Engineer: The target is an SDR family NAD(P)-dependent oxidoreductase from Paenibacillus: MKNKVVIVTGAGTGLGKAVAIKLAEEGAQVVLVGRRKEKLQDVAQIIKNSGGQSLIIPADITDQDDVQRLRDQVLEQTGRIDVLINNAQGVQVRTSPFMI

The starting antibody Fv, numbered sequentially along each chain, is: VH: QVQLQESGPGLVKPSETLSLTCTVSGGSISSKNLIWGWIRQPPGKGLEWIGSIDSSGNTNYNPSLKSRVTISVDTSKNQFSLKMNSMTAADTAVYYCARIAQLGGSLSSPRPQPMLFYWGQGTLVTVSS VL: QSALTQPPSVSGAPGQRVAISCTGSSANIGAGNAVHWYQQLPRTAPKLLIYGNEFRRSGVPDRFSGSQSGTSASLVITGLQPEDEADYFCQSFDNSLEAAVFGTGTKVTVL

In silico complex, binder last:
Amino acid sequence: MKNKVVIVTGAGTGLGKAVAIKLAEEGAQVVLVGRRKEKLQDVAQIIKNSGGQSLIIPADITDQDDVQRLRDQVLEQTGRIDVLINNAQGVQVRTSPFMI
Amino acid sequence: QVQLQESGPGLVKPSETLSLTCTVSGGSISSKNLIWGWIRQPPGKGLEWIGSIDSSGNTNYNPSLKSRVTISVDTSKNQFSLKMNSMTAADTAVYYCARIAQLGGSLSSPRPQPMLFYWGQGTLVTVSS
Amino acid sequence: QSALTQPPSVSGAPGQRVAISCTGSSANIGAGNAVHWYQQLPRTAPKLLIYGNEFRRSGVPDRFSGSQSGTSASLVITGLQPEDEADYFCQSFDNSLEAAVFGTGTKVTVL
Repeated sequence: MKNKVVIVTGAGTGLGKAVAIKLAEEGAQVVLVGRRKEKLQDVAQIIKNSGGQSLIIPADITDQDDVQRLRDQVLEQTGRIDVLINNAQGVQVRTSPFMI
Repeated sequence: QVQLQESGPGLVKPSETLSLTCTVSGGSISSKNLIWGWIRQPPGKGLEWIGSIDSSGNTNYNPSLKSRVTISVDTSKNQFSLKMNSMTAADTAVYYCARIAQLGGSLSSPRPQPMLFYWGQGTLVTVSS
Repeated sequence: QSALTQPPSVSGAPGQRVAISCTGSSANIGAGNAVHWYQQLPRTAPKLLIYGNEFRRSGVPDRFSGSQSGTSASLVITGLQPEDEADYFCQSFDNSLEAAVFGTGTKVTVL
């Protein structure tokens, strides 16, 4: 996963949090997406303490304007998008091209 | 805001070497996943890929131009440059620099999918005796 | 040079729908490589409009849409506006050339 940029939705709690931490341990830059910024900050701190990399983007993935902003912000800030893990109703892994 | 600005001579004599520089502001040229590219457009015509360079110094050149083109980075000045040897009238064009973002490849096409996310304003280079 | 083929021009009245084709090959679009679209307004640099076949960049009106099928892609503009008059270029990656390739360009004229 080194140098890959992975978007994880629902990353603040539960399975999304666990997946995000694991991917960061494997060398990915993990984009933490969820509605509650405070929960994402907790996950980002865990990742940082493990020597991993993350980026927080609070967003409502049911709002198409937020989804457009999210994609553009990830591309602007990281320069790439490799994998989407959509945890809204369980884990979905999408290969390129990405769709939320 | 990331901005890119081309600079260099607007007039080049035939057989001479073109040298252009792109100055990046509002971001670092050393950012790990970013790629920096050059594109040209002859007046009234379409866009032609020239090439790119990544943060590790790896280059990608249009095969039809490869023998004449060198792209390099100067991190101390936050700049990247284009050199193109043996200029002719056919090389008269607007030259653009760009910041390139990537989509990851698919299982059927694993290569990264480059896109030109930010463009410079362009600079006209005329090749005339 | 293997360019992606676009019609040289398309036209429509305000409010109408226009479509711009982008035809490639098995080495680029047909290999599953993404298609990106750029708008170039008169006397300006191109700007990224749609990436990854169908995703609009923020600020692009939803009357712009992109799609891909087989070895071809399409940009559709519905509700055509006078400000949409521009040149439009598609772009993909060509596996044989190992380089980016652009479409031949399409001028959209608003009648």

Analyst: Every structure and binding outcome here is computed, and none is measured.

Engineer: In which direction does heavy Arg99→Pro + heavy Ser106→Arg push predicted binding?

Analyst: Downward. In CDR-H3, Arg99 hydrogen-bonds to the backbone of target Glu76, which proline cannot do. Heavy Gln102 also loses its backbone bond to target Ile81, so proline may distort the loop. Neither residue at 106 makes steady contact. The starting design remains the incumbent.

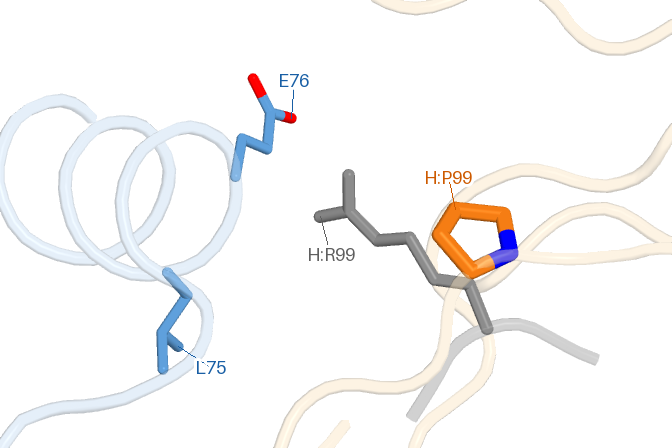
Heavy Arg99→Pro near target Leu75 and Glu76, with the old side chain gray, the new one orange and the target blue. The close-ups each come from a single predicted structure, whose polar contacts are dashed; the text follows the consensus of the predictions, so the two can differ.

Engineer: Would swapping the incumbent for heavy Arg99→Lys + heavy Ser106→Arg improve our hit?

Analyst: No, it is a predicted setback. Lysine keeps the positive charge and the bond to target Glu76's backbone, so the contacts don't explain it. Both trials share Arg106, which could be responsible despite making no steady contact.

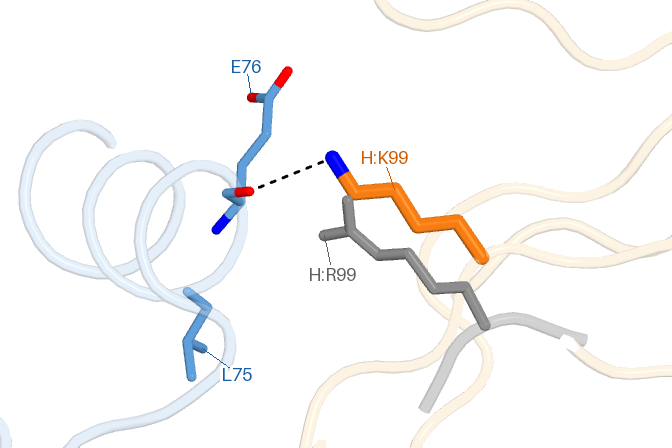
Heavy Arg99→Lys beside target Leu75 and Glu76.

Engineer: Does light Glu54→Asp + light Arg56→His weaken binding?

Analyst: No, it is predicted to strengthen it. In CDR-L2, His56 rests against target Gln68, which arginine only grazed, and Asp54 just reaches target Phe98. Light Arg57 gains a salt bridge to target Asp72, and heavy Arg99 a bond to target Leu75's backbone. The shorter side chains may seat the loop better on the target helix. This pair becomes the incumbent.

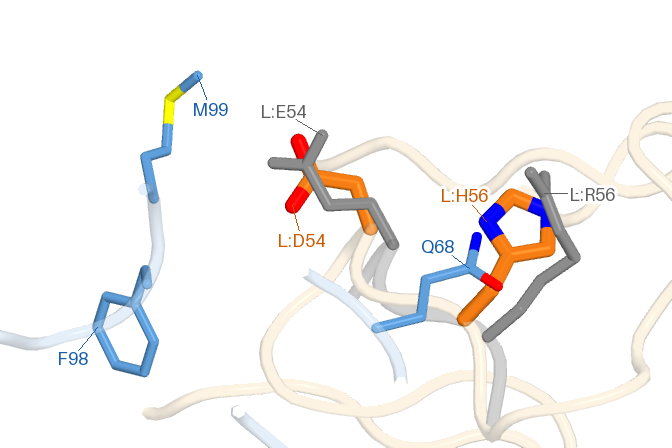
Light Glu54→Asp + light Arg56→His with target Gln68, Phe98 and Met99.

Engineer: Imagine the incumbent with heavy Leu103→Tyr + heavy Gly105→Ser + light Gly52→Arg. How would its affinity compare?

Analyst: Much lower predicted affinity, with no reliable docking. In the incumbent, Leu103 lies against target Phe98, light Gly52 skims the same ring, and Gly105 brushes target Thr95 and Ser96. All three replacements are larger and may crowd that target loop.

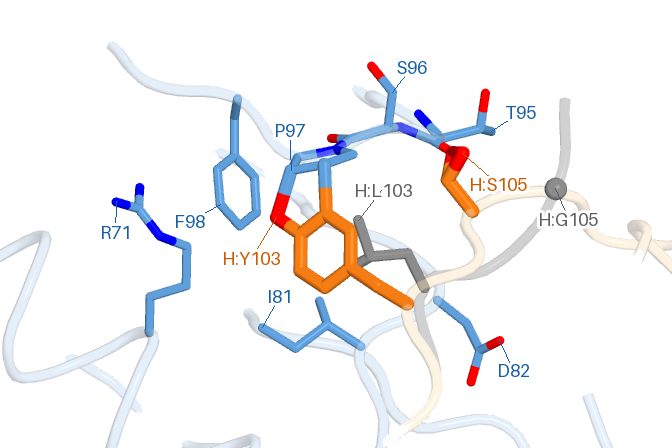
Heavy Leu103→Tyr + heavy Gly105→Ser near target Thr95, Ser96 and Phe98.

Engineer: How would you classify the effect of heavy Ser31→Gly + heavy Asn33→Gln on binding?

Analyst: Increased, in the prediction. In CDR-H1, Asn33 simply leans on target Arg80. The longer glutamine keeps that contact and hydrogen-bonds to both Arg80 and the backbone of target Asn3. Position 31 makes no steady contact either way. Glutamine's reach could help, though the trial doesn't isolate it. Both mutations carry forward.

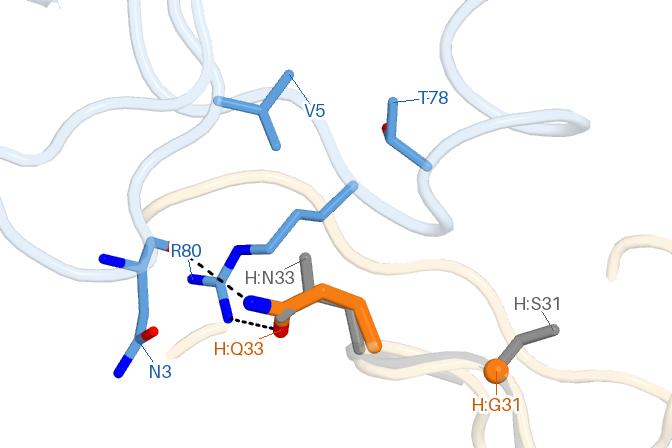
Heavy Ser31→Gly + heavy Asn33→Gln near target Asn3 and Arg80.

Engineer: Is the heavy Phe117→Asn + light Ala34→Gln variant a poorer binder than the incumbent?

Analyst: Yes, far poorer as modelled. Phe117 in CDR-H3 covers target Leu75 and Glu76, whereas asparagine hardly reaches Leu75. Ala34 in CDR-L1 sits against target Phe98, and glutamine loses that contact. Light Asp54 gains a salt bridge to target Arg94, but light Arg57 loses its own. Both sites probably prefer nonpolar side chains.

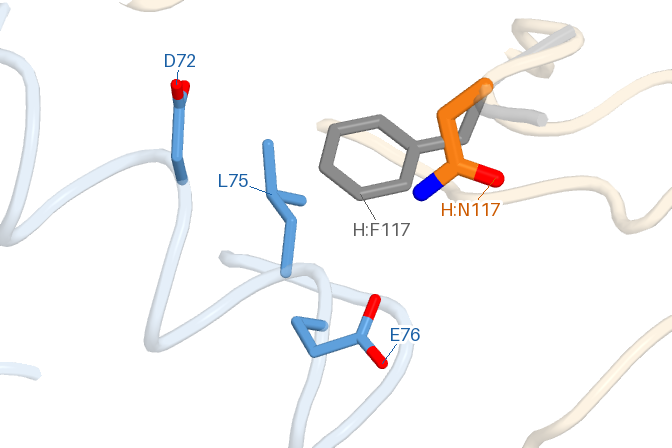
Heavy Phe117→Asn beside target Asp72, Leu75 and Glu76.

Engineer: Which way does heavy Ser106→His + heavy Phe117→Pro + light Tyr51→Val move predicted binding?

Analyst: Sharply downward, and the antibody docks differently. Framework residue Tyr51 hydrogen-bonds to target Arg71 and lies against it and Leu75, while valine merely grazes target Gln77. Pro117 touches target Glu76 but not Leu75, and His106 brushes target Gln41. Removing two aromatic rings from Leu75 plausibly unseats the helix.

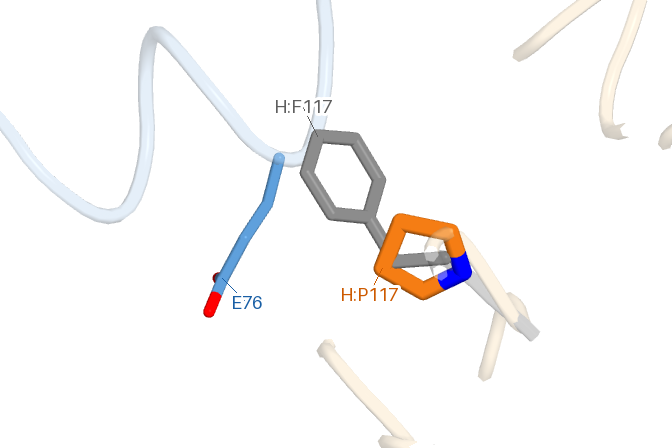
Heavy Phe117→Pro near target Glu76, with the old binder laid onto the new pose.

Engineer: Would heavy Gly104→Tyr + heavy Ser106→Trp + light Phe55→Gln improve on the incumbent?

Analyst: No, it is a large predicted setback, with no dependable pose. Gly104 pairs backbone to backbone with target Ile81, an approach that may leave no room for tyrosine. Glutamine also removes the ring that light Phe55 sets against target Arg71, Ser96 and Pro97. Ser106 has no steady contact to lose, and the blame can't be divided.

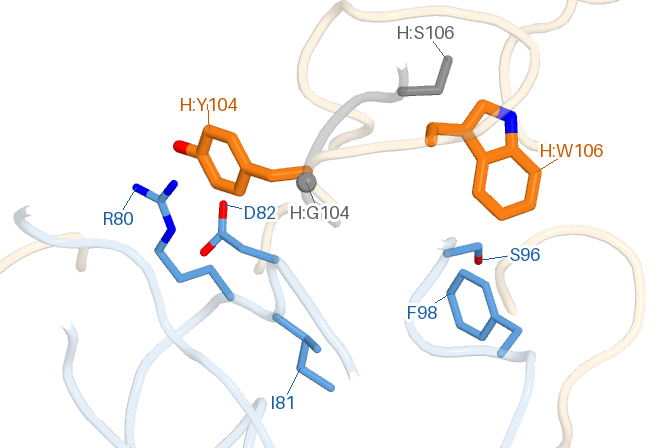
Heavy Gly104→Tyr + heavy Ser106→Trp near target Arg80, Ile81 and Asp82.

Engineer: Does heavy Gln33→Asn + light His56→Arg weaken binding?

Analyst: No, predicted binding looks unaffected, and the incumbent stays. These reversions give up Gln33's hydrogen bonds and loosen the contact with target Gln68. Light Arg57's salt bridge goes too. The contacts don't explain the tie, which cautions against crediting Gln33 or His56 for the earlier gains.

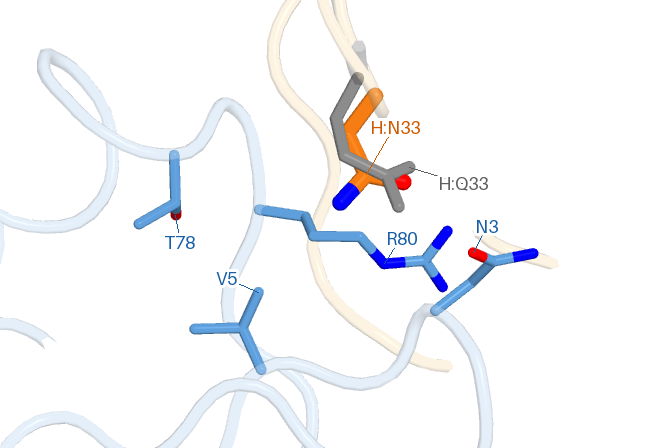
Heavy Gln33→Asn near target Asn3 and Arg80.

Engineer: Suppose only light Gly52→Val + light Arg57→Leu differs from the incumbent. What happens to affinity?

Analyst: It is predicted to be much lower. Valine gains contact with target Phe98, but light Tyr51 stops packing against target Arg71. Leucine bonds to target Gln68 through its backbone yet cannot pair with Asp72. That salt bridge just vanished without apparent cost, so crowding at 52 may contribute.

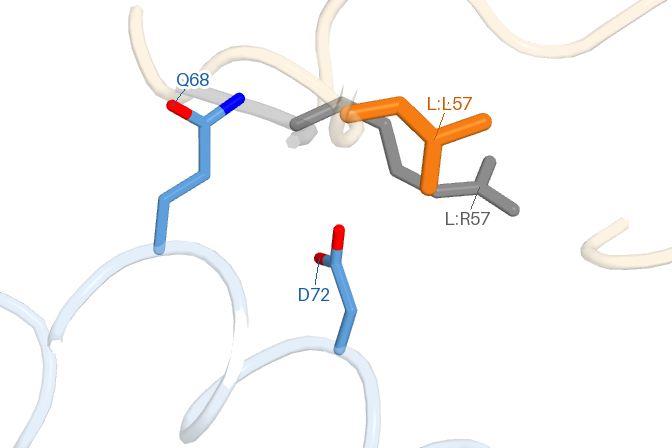
Light Arg57→Leu beside target Gln68 and Asp72.

Engineer: Does heavy Gln33→Asn + heavy Met115→Phe + heavy Tyr118→His leave binding increased, decreased or unchanged?

Analyst: Increased, as computed. Phe115 takes over methionine's contact with target Leu75, offering a more rigid hydrophobic surface. His118 keeps tyrosine's hydrogen bond to target Glu76 and also nestles against it. Heavy Gln1 and Val2 now reach Glu76, and heavy Lys32 meets target Asn3, although Asn33 gives up glutamine's hydrogen bonds. A closer fit around the helix end may explain the gain. All three join the incumbent.

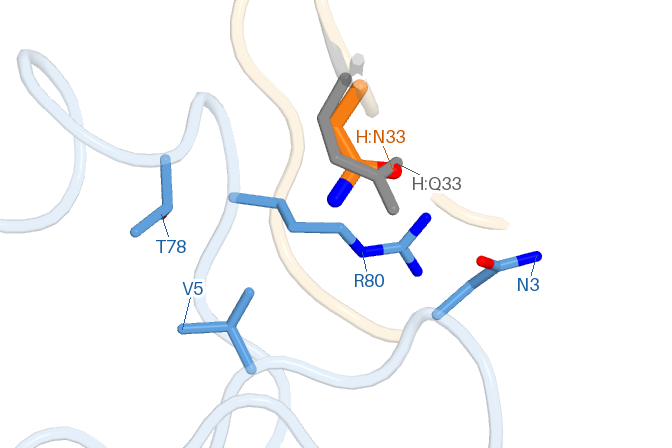
Heavy Gln33→Asn with target Asn3, Val5, Thr78 and Arg80.

Engineer: Is heavy Leu103→Met + light Gly32→Ala + light Phe55→Trp a poorer binder?

Analyst: No, it is predicted to be equivalent, so the incumbent stands. Methionine keeps target Phe98 and adds Pro97, while Ala32 skims Phe98 as glycine does. Tryptophan keeps target Arg71 and trades Ser96 and Met99 for Ile81 and Pro97. These sites seem to tolerate changes that preserve their nonpolar character.

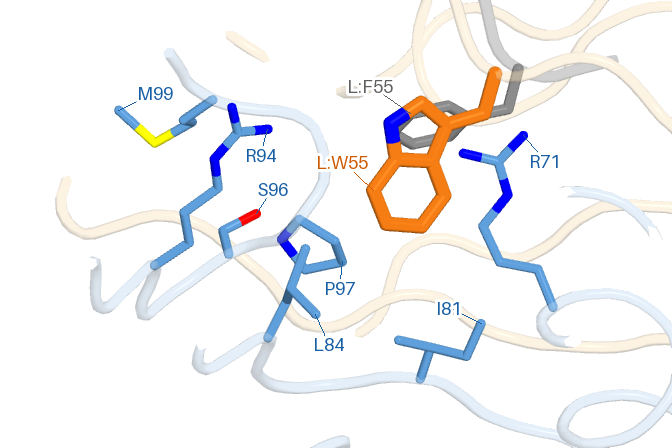
Light Phe55→Trp among target Arg71, Ile81, Ser96, Pro97 and Met99.

Engineer: Where does heavy Phe115→Ala + light Gly52→Met + light Arg57→Ile take predicted binding?

Analyst: Far downward, leaving no trustworthy pose. Alanine removes a ring from target Leu75, isoleucine cannot form the salt bridge to target Asp72, and methionine adds bulk where glycine skims target Ser96. Each enlargement of light 52 so far accompanies a large loss, though always alongside other mutations.

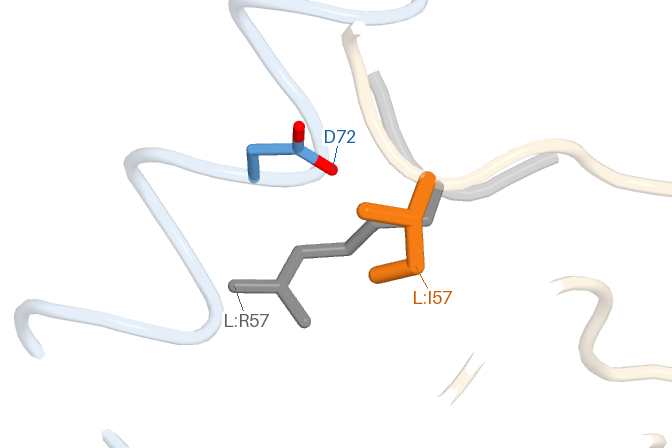
Light Arg57→Ile beside target Asp72.

Engineer: Would replacing the incumbent with heavy Ala101→Lys + light Tyr51→Ala improve our hit?

Analyst: No, the prediction is a major setback, without a credible complex. Ala101 in CDR-H3 lies just within reach of target Leu75 and Gly79, where a long, charged lysine may not fit. Alanine at light 51 can neither bond to target Arg71 nor cover Leu75 as tyrosine does.

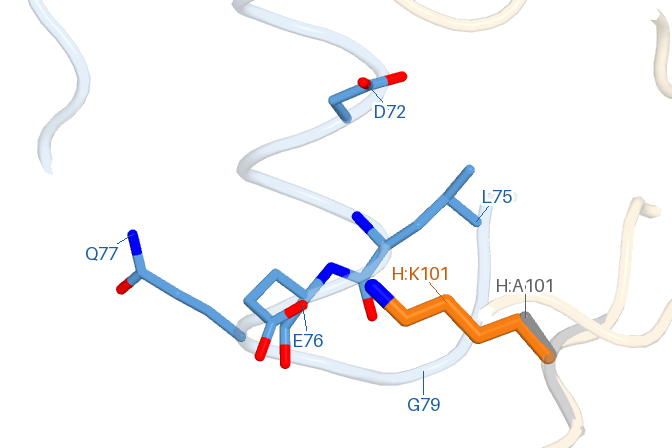
Heavy Ala101→Lys near target Leu75 and Gly79, with the variant laid onto the earlier design's pose.

Engineer: Does heavy Arg99→Glu + heavy Phe117→Val weaken binding?

Analyst: Yes, severely in the model. Arg99 now forms a salt bridge with target Glu76 and bonds to the backbone of Leu75 and Glu76, while Phe117 spans target Asp72, Leu75 and Glu76. Neither replacement holds a steady contact. Glutamate is probably repelled by the acidic helix end, and valine is likely too short.

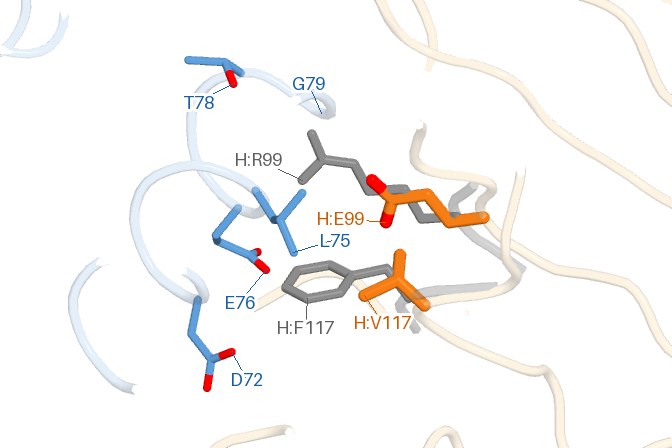
Heavy Arg99→Glu + heavy Phe117→Val with target Asp72, Leu75 and Glu76.

Engineer: Picture the incumbent with just heavy Phe117→Tyr + light Ala34→Ser. How does affinity compare?

Analyst: Predicted affinity is lower. Tyrosine stays on target Leu75 and Glu76 and adds a hydrogen bond to Asp72's backbone. But serine only grazes target Phe98, heavy Gln113 loses that ring, and light His56 leaves target Gln68. The new bond apparently fails to repay the lost packing, and either hydroxyl could be responsible.

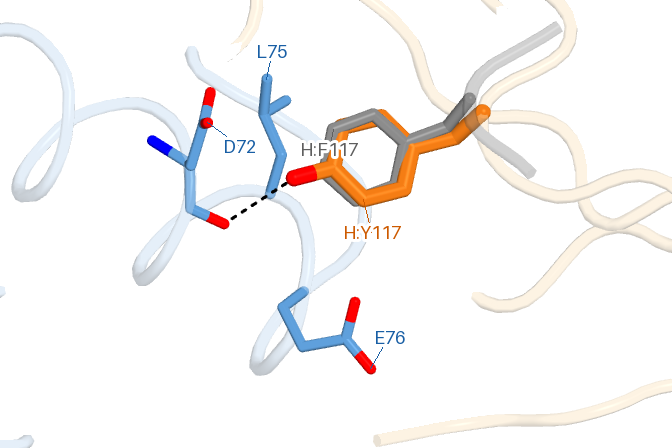
Heavy Phe117→Tyr beside target Asp72, Leu75 and Glu76.

Engineer: How do you classify binding with heavy Phe115→Gly + light Tyr51→Arg + light Asp54→Asn?

Analyst: Greatly decreased in the prediction, with no settled docking. Phe115 and Tyr51 both cover target Leu75, and both rings are removed. Arginine would also bring positive charge near target Arg71. Asp54 only brushes target Ser96, so it seems the least likely cause.

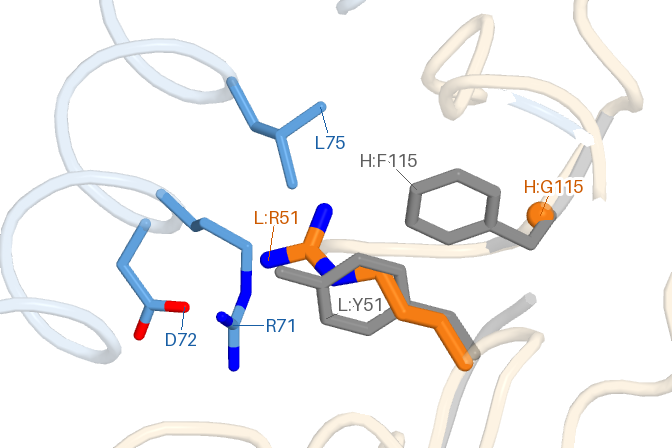
Light Tyr51→Arg + heavy Phe115→Gly near target Arg71, Asp72 and Leu75, with the variant laid onto the earlier design's pose.

Engineer: Is heavy Ala101→Glu + heavy Gly104→Met a poorer binder than the incumbent?

Analyst: Yes, much poorer as predicted, and no convincing pose emerges. Both small residues lie where CDR-H3 runs along target Gly79 to Ile81, with Gly104 bonding to Ile81's backbone. Variants with either charge at 101 fare badly, as do both with bulk at 104. That suggests limited space, though neither position changes alone.

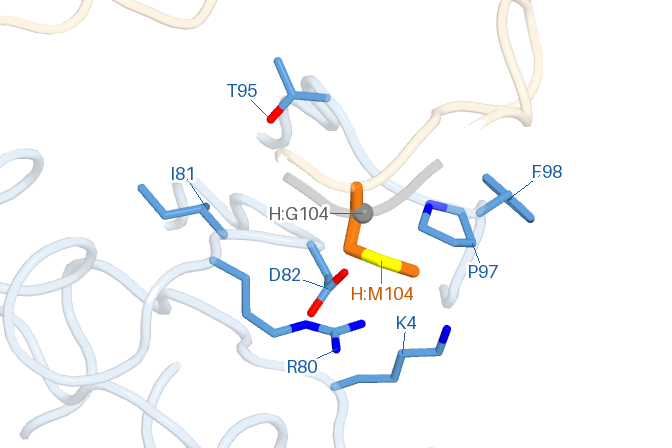
Heavy Gly104→Met near target Arg80, Ile81 and Asp82.

Engineer: Which design is best overall?

Analyst: The incumbent carrying heavy Ser31→Gly + heavy Met115→Phe + heavy Tyr118→His + light Glu54→Asp + light Arg56→His. It is predicted to bind far better than the start, with a confidently modelled interface. Its sequence is: VH: QVQLQESGPGLVKPSETLSLTCTVSGGSISGKNLIWGWIRQPPGKGLEWIGSIDSSGNTNYNPSLKSRVTISVDTSKNQFSLKMNSMTAADTAVYYCARIAQLGGSLSSPRPQPFLFHWGQGTLVTVSS VL: QSALTQPPSVSGAPGQRVAISCTGSSANIGAGNAVHWYQQLPRTAPKLLIYGNDFHRSGVPDRFSGSQSGTSASLVITGLQPEDEADYFCQSFDNSLEAAVFGTGTKVTVL

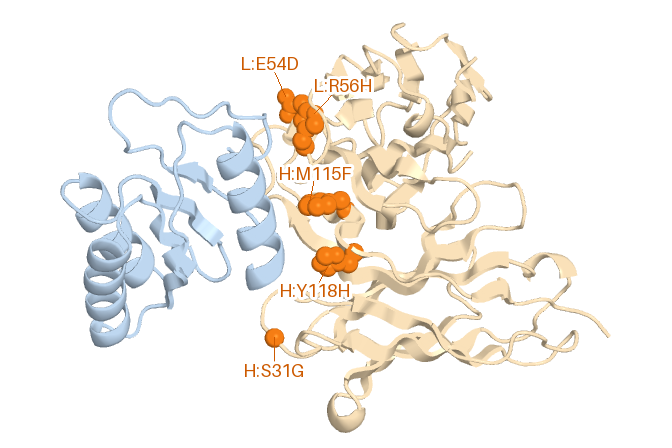
The whole final complex, with the target pale blue, the binder pale orange and side chains that differ from the start as orange spheres.

Engineer: What does this target want from a binder?

Analyst: The predictions favor aromatic cover for target Leu75, from heavy Phe115, heavy Phe117 and light Tyr51. They favor positive or hydrogen-bonding partners for the helix's acids: heavy Arg99 and His118 at Glu76, and light Arg57 at Asp72. Heavy Gln102 and Gly104 supply backbone pairing with target Gly79 and Ile81. The target loop around Phe98 suits nonpolar neighbors, with leucine or methionine at heavy 103, alanine at light 34, and phenylalanine or tryptophan at light 55.

They disfavor bulk at heavy 101, heavy 104 and light 52, negative charge at heavy 99, and removing the rings around Leu75. An extra hydrogen bond does not guarantee better predicted binding. Every trial combines mutations, so these preferences for individual positions remain inferences.